# Reshaping a minibinder against a DUF4303 domain-containing protein

The target is a DUF4303 domain-containing protein from Actinomycetes.

Target sequence: MQPTESELADAVHRAARAALLDLFRVHPDHRFYYCTLVTSGEGYGPALSAWSAEALAAESERQGCAPLDLKWSYADSPFCCYGEAHLEPVRPLFEARGDLFDLPDDAADAEFELRPRAMETAVARLDAEGVFGTGADRHRVVATVEVPSEDGNDERTLRLNPPEAPTDWAVETGADVVRPAPTDAPSLF

Starting binder sequence: GLEEVLEEMSELMEKNKNSPALFADIFKKKLRRYAPLRGREYTDEEMEEMFEEFYEAFEEEHQ

Computed backbone of the complex, before any changes:
């Protein structure tokens, strides 16, 4: 029986919650500012990555590079792929939906939208539970889902965060999204 | 440098069972940061070829 999108979201939510809470417990003096699920264009279950201000400073010094070179790069974090023991059980559920390369083009496109959407649901649920903080503290954290082969990563990040949180992220990454809605101007197509 | 990127990739891939596409993205992000420090720029095609060669060698070592 094939897992539903909702079942994928539930599994991702449980695994990501366990991994993030463990990360925060192990590093209680860290100020985490970036948390992301990362998946491939092949639609396998996600890995987790995160950055703290403390890890950023340490890694910047260790490598001899500017902090901005690392700040929003999930791949360069010492926490890249953190908590794999929690995330490994999720991957068979994604695999049980089949290999995207074995699907007809229309079905493959739909599946490639479905799998990251399940991860977005999980991130939104973590946010609603306060995993990324509440009030002003929430504005210091950018939480998202990254898909290397997808154009929609910037829009996803803006969708998943309160408007205040990704301000620095948008400027520093050069994100090309309509952040301020043109409330006084006609919509431009 | 590049040797450090490849060591980090090997360690990551030994501990994390995920798709080649994810590891390719991780590799390219790491290499893009490394290349300017050495005065070298790699095209996307060059980085993809480098990763494919590395990935084949990694799989042969871990058969």
């Amino acid at each position: 029986m094939q897992p539903t999108e909702s079942e994928l979201a539930d599994a991702v939510h449980r695994a990501a919650r366990a991994a993030l809470l463990d990360l925060f417990r192990v590093h209680p003096d860290h100020r985490f500012y970036y948390c992301t699920l990362v998946t491939s264009g092949e639609g396998y279950g996600p890995a987790l990555s995160a950055w703290s201000a403390e890890a950023l400073a340490a890694e910047s010094e260790r490598q001899g590079c500017a902090p901005l070179d690392l700040k929003w790069s999930y791949a360069d974090s010492p926490f890249c792929c953190y908590g794999e023991a929690h995330l490994e059980p999720v991957r068979p559920l994604f695999e049980a939906r089949g290999d995207l390369f074995d699907l007809p083009d229309d079905a493959a496109d739909a599946e490639f939208e479905l799998r990251p959407r399940a991860m977005e649901t999980a991130v939104a649920r973590l946010d609603a539970e306060g995993v990324f903080g509440t009030g002003a503290d929430r504005h210091r954290v950018v939480a998202t889902v990254e898909v290397p082969s997808e154009d929609g990563n910037d829009e996803r990040t803006l969708r998943l965060n309160p408007p205040e949180a990704p301000t620095d992220w948008a400027v520093e990454t050069g994100a090309d999204v309509v952040r301020p809605a043109p409330t006084d101007a006609p919509s431009l197509f | 440098g590049l040797e450090e990127v490849l060591e980090e990739m090997s360690e990551l891939m030994e501990k994390n069972k995920n798709s080649p596409a994810l590891f390719a993205d991780i590799f390219k992000k790491k290499l893009r940061r490394y290349a300017p420090l050495r005065g070298r720029e790699y095209t996307d095609e060059e980085m993809e070829e480098m990763f494919e060669e590395f990935y084949e060698a990694f799989e042969e070592e871990h058969q």

Every structure and effect on binding below is a computed guess, presumably a reasonable one, and none has been measured.

## Design 1: L22F

Predicted binding under L22F is preserved. In the binder's second helix, Leu22 rests against the target's Val38 and Tyr74. Phenylalanine keeps Val38 and trades Tyr74 for Ala47 and Cys81, while binder Asp25 loses its hydrogen bond to Tyr74. Gains and losses seem to cancel, so the starting sequence remains the parent, the best design so far.

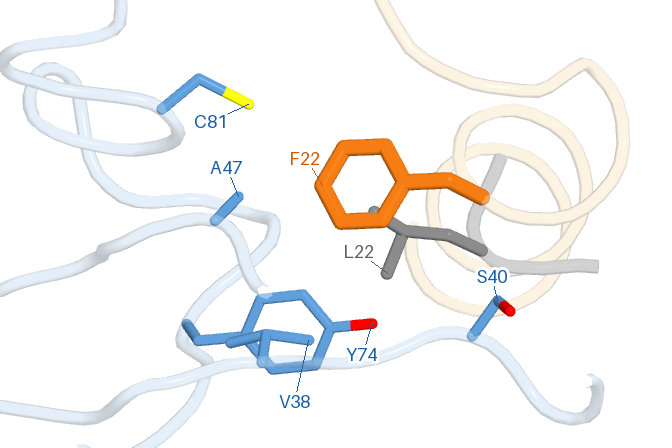
L22F near target Val38, Ala47, Tyr74 and Cys81, with the old side chain gray, the new one orange and target residues blue. These views use one predicted model apiece and draw its polar contacts as dashes; some don't hold up in repeat predictions, and the text doesn't count them.

## Design 2: I26Y/K29H

The I26Y/K29H variant is expected to bind far worse. The parent's Ile26 and Lys29 both lie against target Tyr74 and Ala75, and Ile26 also touches Cys80. Tyrosine may be too bulky here, but the variant cannot be placed reliably, so neither substitution can be singled out.

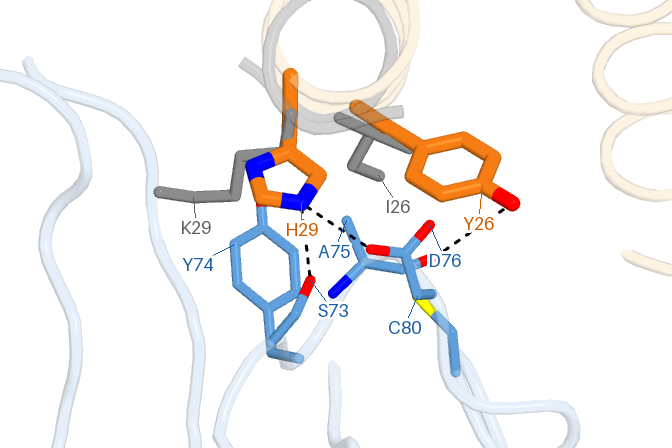
I26Y/K29H beside target Tyr74, Ala75 and Cys80.

## Design 3: S19H/A21Y/K30E

S19H/A21Y/K30E probably makes a far worse binder, as modelled. The parent's Ser19 touches target Tyr44, Ala21 touches Glu42, and Lys30 hydrogen-bonds to the Ala75 backbone. No dependable complex emerges. Glutamate cannot donate that bond and might repel the target's nearby Asp76, though the two new rings could also interfere.

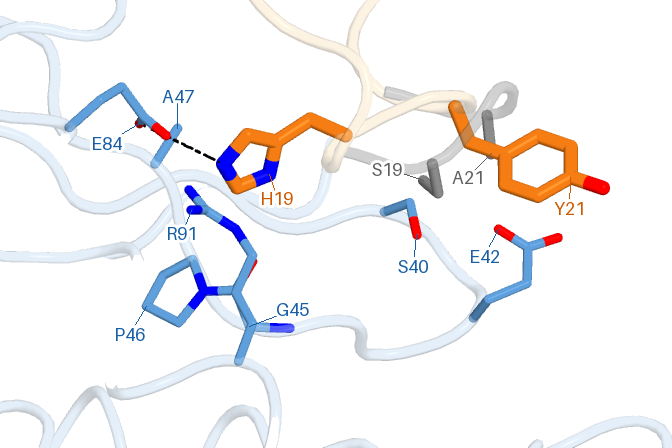
S19H/A21Y near target Ser40, Glu42 and Gly45.

## Design 4: K15H/I26P/K30R

After K15H/I26P/K30R, computed binding falls far below the parent's. Binder Lys15 only grazes target Glu84, whereas Ile26 and Lys30 both engage Ala75. The new contacts are uncertain, but proline is a natural suspect because it lacks the backbone hydrogen that a helix needs.

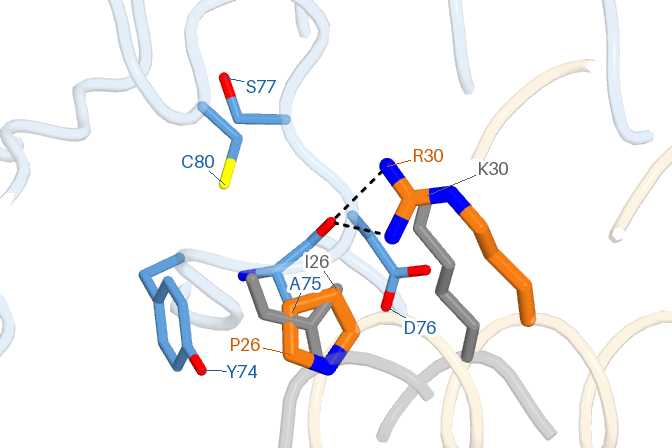
I26P/K30R beside target Tyr74, Ala75, Asp76 and Cys80.

## Design 5: A21R

Modelled binding under A21R is improved. Binder Ala21 simply touches target Glu42; arginine forms a salt bridge with it and stretches to Phe101. Binder Ser19 also gains a hydrogen bond to Glu42. A long, positive side chain apparently suits this pairing of an acid and an aromatic ring. This design becomes the parent.

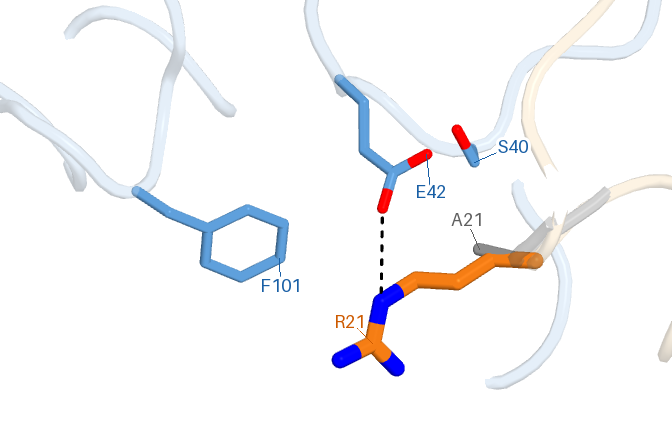
A21R with target Ser40, Glu42 and Phe101.

## Design 6: K17S/Y34R

For K17S/Y34R, the prediction is that it binds about the same. Binder Ser17 keeps a backbone hydrogen bond to target Arg91 but gives up lysine's packing there and its bond to Glu84. Binder Tyr34 hardly reaches the target, while Arg34 forms a salt bridge with Asp76. That gain may be offset by the losses and by binder Glu8 approaching the target's acidic Glu59 and Asp76. Neither substitution is kept.

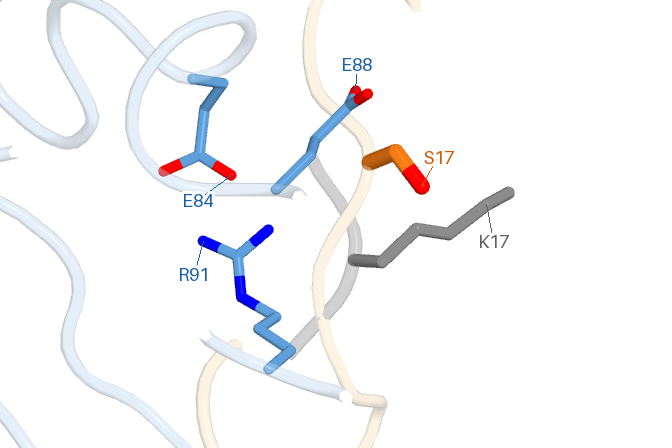
K17S near target Glu84, Glu88 and Arg91.

## Design 7: E8W/L12V/S19L

E8W/L12V/S19L is predicted to be a much poorer binder, with no trustworthy placement. Tryptophan cannot reproduce binder Glu8's salt bridge to target Arg62, valine shortens the side chain touching Cys81, and leucine lacks the hydroxyl of Ser19, which bonds to target Ser40 and Glu42. Any of these could matter.

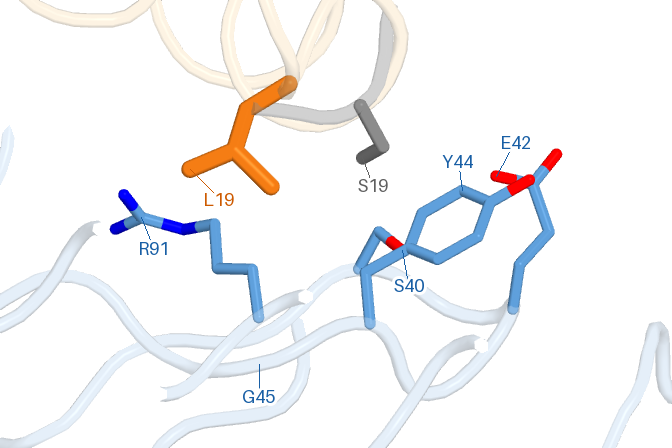
S19L beside target Ser40, Glu42 and Tyr44.

## Design 8: R21S

Per the model, binding after R21S moves downward. Serine hydrogen-bonds to target Glu42 but loses arginine's salt bridge and its reach to Phe101, and binder Ser19 loses its bonds to Ser40 and Glu42. Polarity alone seems insufficient, so Arg21 stays.

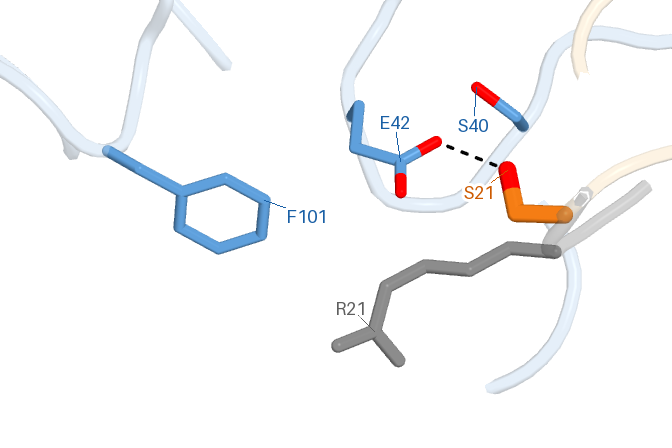
R21S with target Ser40, Glu42 and Phe101.

## Design 9: L22D/I26E/K29E

Predicted binding under L22D/I26E/K29E is severely impaired. The parent's residues cover a largely nonpolar target patch of Val38, Tyr74, Ala75 and Cys80. The variant's position is unresolved, but stripping water from three carboxylates to bury them here would plausibly be costly.

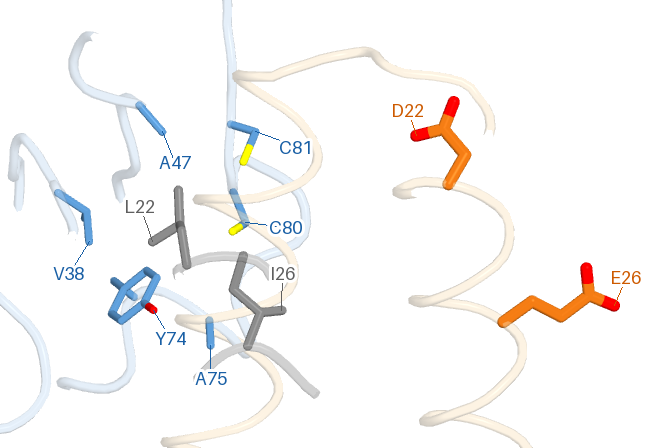
L22D/I26E laid onto the parent's pose, near target Val38, Tyr74 and Cys80.

## Design 10: L12E/S19E

The L12E/S19E variant is expected to bind far worse, and it finds no convincing fit. One new acid replaces the leucine against target Cys81; the other replaces the serine bonded to target Glu42. Lost nonpolar contact and charge repulsion are both reasonable explanations.

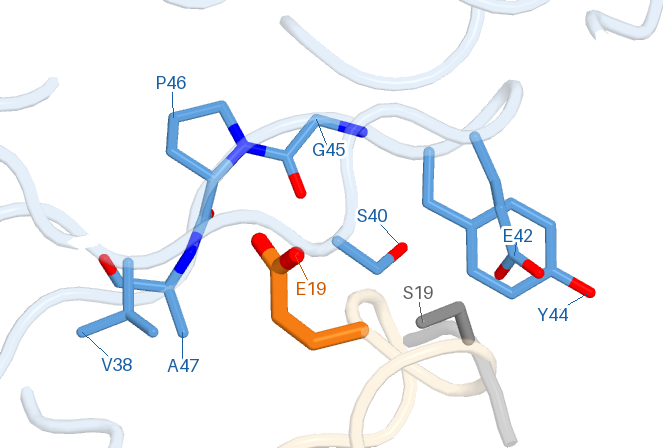
S19E superimposed on the parent's pose, beside target Ser40, Glu42 and Tyr44.

## Design 11: S19N/L22R

S19N/L22R is probably a far weaker binder, the model suggests. Asparagine may disturb binder Ser19's hydrogen bonds, while arginine brings charge to where Leu22 meets target Val38 and Tyr74. The earlier tolerance of Phe22 fits a need for nonpolar character, though there is no reliable structure to check this against.

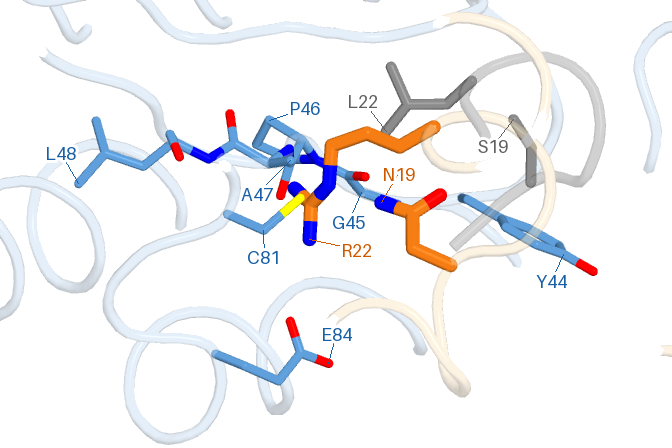
S19N/L22R laid onto the parent's pose, near target Tyr44, Ala47 and Cys81.

## Design 12: K17M/D25F/Y34D

After K17M/D25F/Y34D, computed binding drops steeply. In the parent, Lys17 contacts target Glu84 and Arg91, and Asp25 hydrogen-bonds to Tyr74 and touches Pro148. Phenylalanine cannot make that bond, and binder Asp34 might repel target Asp76. The geometry is too uncertain to separate these effects.

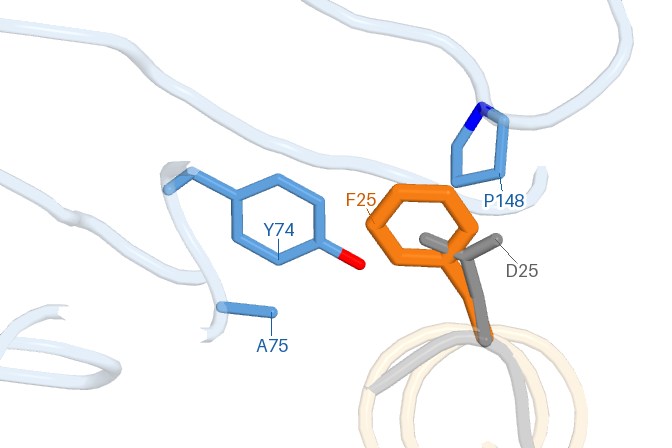
D25F overlaid on the parent's pose, with target Tyr74, Ala75 and Pro148.

## Design 13: N18Y/K29D/Y34R

Modelled binding under N18Y/K29D/Y34R is improved. In the binder's loop, Asn18 touches target Tyr44 and bonds to the Gly45 backbone; tyrosine instead settles against Ala47, Cys81 and Arg91 and hydrogen-bonds to Glu84. Binder Asp29 gives up lysine's contact with Ala75 but adds a hydrogen bond to Tyr74, and Arg34 again pairs with target Asp76.

Y34R brings no net gain in design 6, which hints that the other substitutions matter, although none is isolated. All three join Arg21 in the new parent.

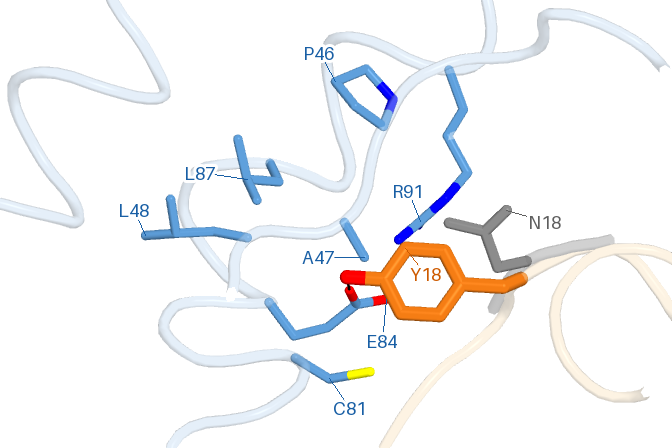
N18Y among target Ala47, Cys81, Glu84 and Arg91.

## Design 14: K17S/Y18F

For K17S/Y18F, the prediction is that it binds better. Binder Phe18 loses tyrosine's hydrogen bond to target Glu84 but keeps the contacts with Ala47, Cys81 and Arg91, suggesting that the ring is what counts. Binder Ser17 retains lysine's backbone bond to Glu84 and adds one from its side chain, which it does not do in design 6. The substitutions may therefore cooperate, and both pass into the parent.

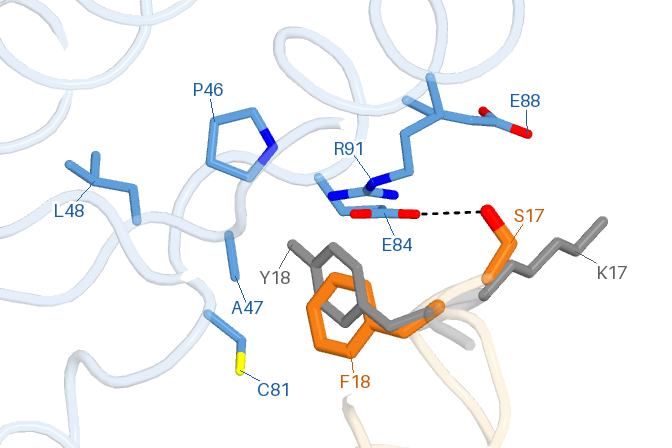
K17S/Y18F with target Ala47, Cys81, Glu84 and Arg91.

## Design 15: D25A/R34S

D25A/R34S probably makes a far worse binder, as computed. The parent's Asp25 leans on target Pro148, while Arg34 touches Gln63 and pairs with Asp76. Shortening both presumably removes these supports, but without a credible complex their shares of the loss are unknown.

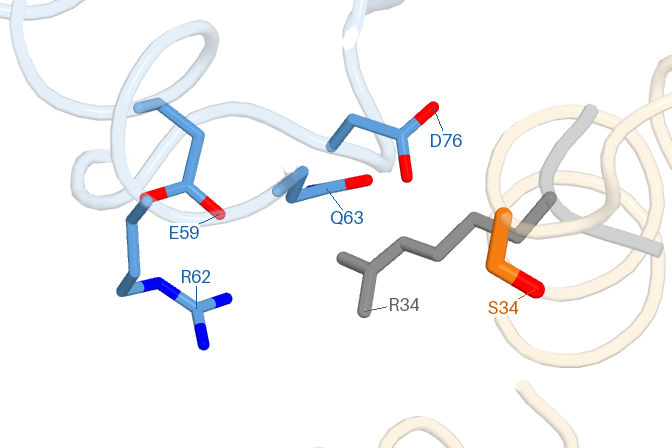
R34S laid onto the parent's pose, near target Arg62, Gln63 and Asp76.

## Design 16: S19P

Per the model, binding after S19P moves downward. Proline touches target Tyr44 but forfeits serine's hydrogen bond to Glu42, and binder Ser17 loses its bonds to Glu84. The rigid ring may reshape the loop, so Ser19 stays.

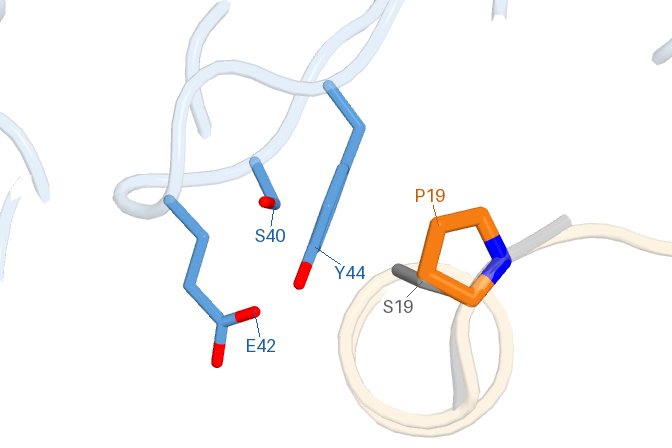
S19P beside target Ser40, Glu42 and Tyr44.

## The resulting binder

The best overall is design 14, which carries K17S/N18F/A21R/K29D/Y34R relative to the start. It is predicted to bind far better than the starting sequence, with a confidently modelled interface.

Final binder sequence: GLEEVLEEMSELMEKNSFSPRLFADIFKDKLRRRAPLRGREYTDEEMEEMFEEFYEAFEEEHQ

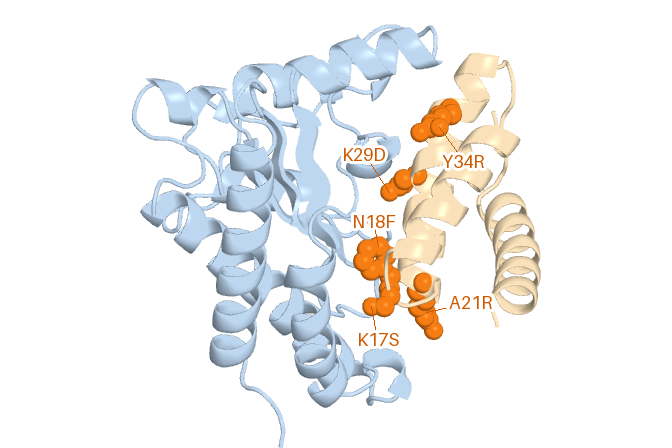
The whole final complex, with the target pale blue, the binder pale orange and side chains that differ from the start as orange spheres.

## What this target wants from a binder

In the binder's loop, the predictions favor an aromatic ring at position 18 against target Ala47, Cys81 and Arg91, flanked by small hydrogen-bonding residues: Ser17 for target Glu84 and Ser19 for Glu42.

Along the second helix, they favor arginine at 21, the only gain traced to a single substitution. Its salt bridge is absent from the final model, where it lies against target Ser40, Glu42 and Phe101, so reach may matter alongside charge. Position 22 accepts nonpolar leucine or phenylalanine. Further on, the favored binder sets Asp25 against target Pro148, Asp29 against Tyr74, Lys30 against the Ala75 backbone and Arg34 against Asp76, though these positions are tested only in combination.

The predictions argue against serine at 21 and proline at 19; indeed, every design replacing Ser19 fares worse. With less certainty about individual causes, they also discourage charge at 12 or 22, shortening Asp25 and Arg34 together, and replacing Ile26 with tyrosine, proline or glutamate.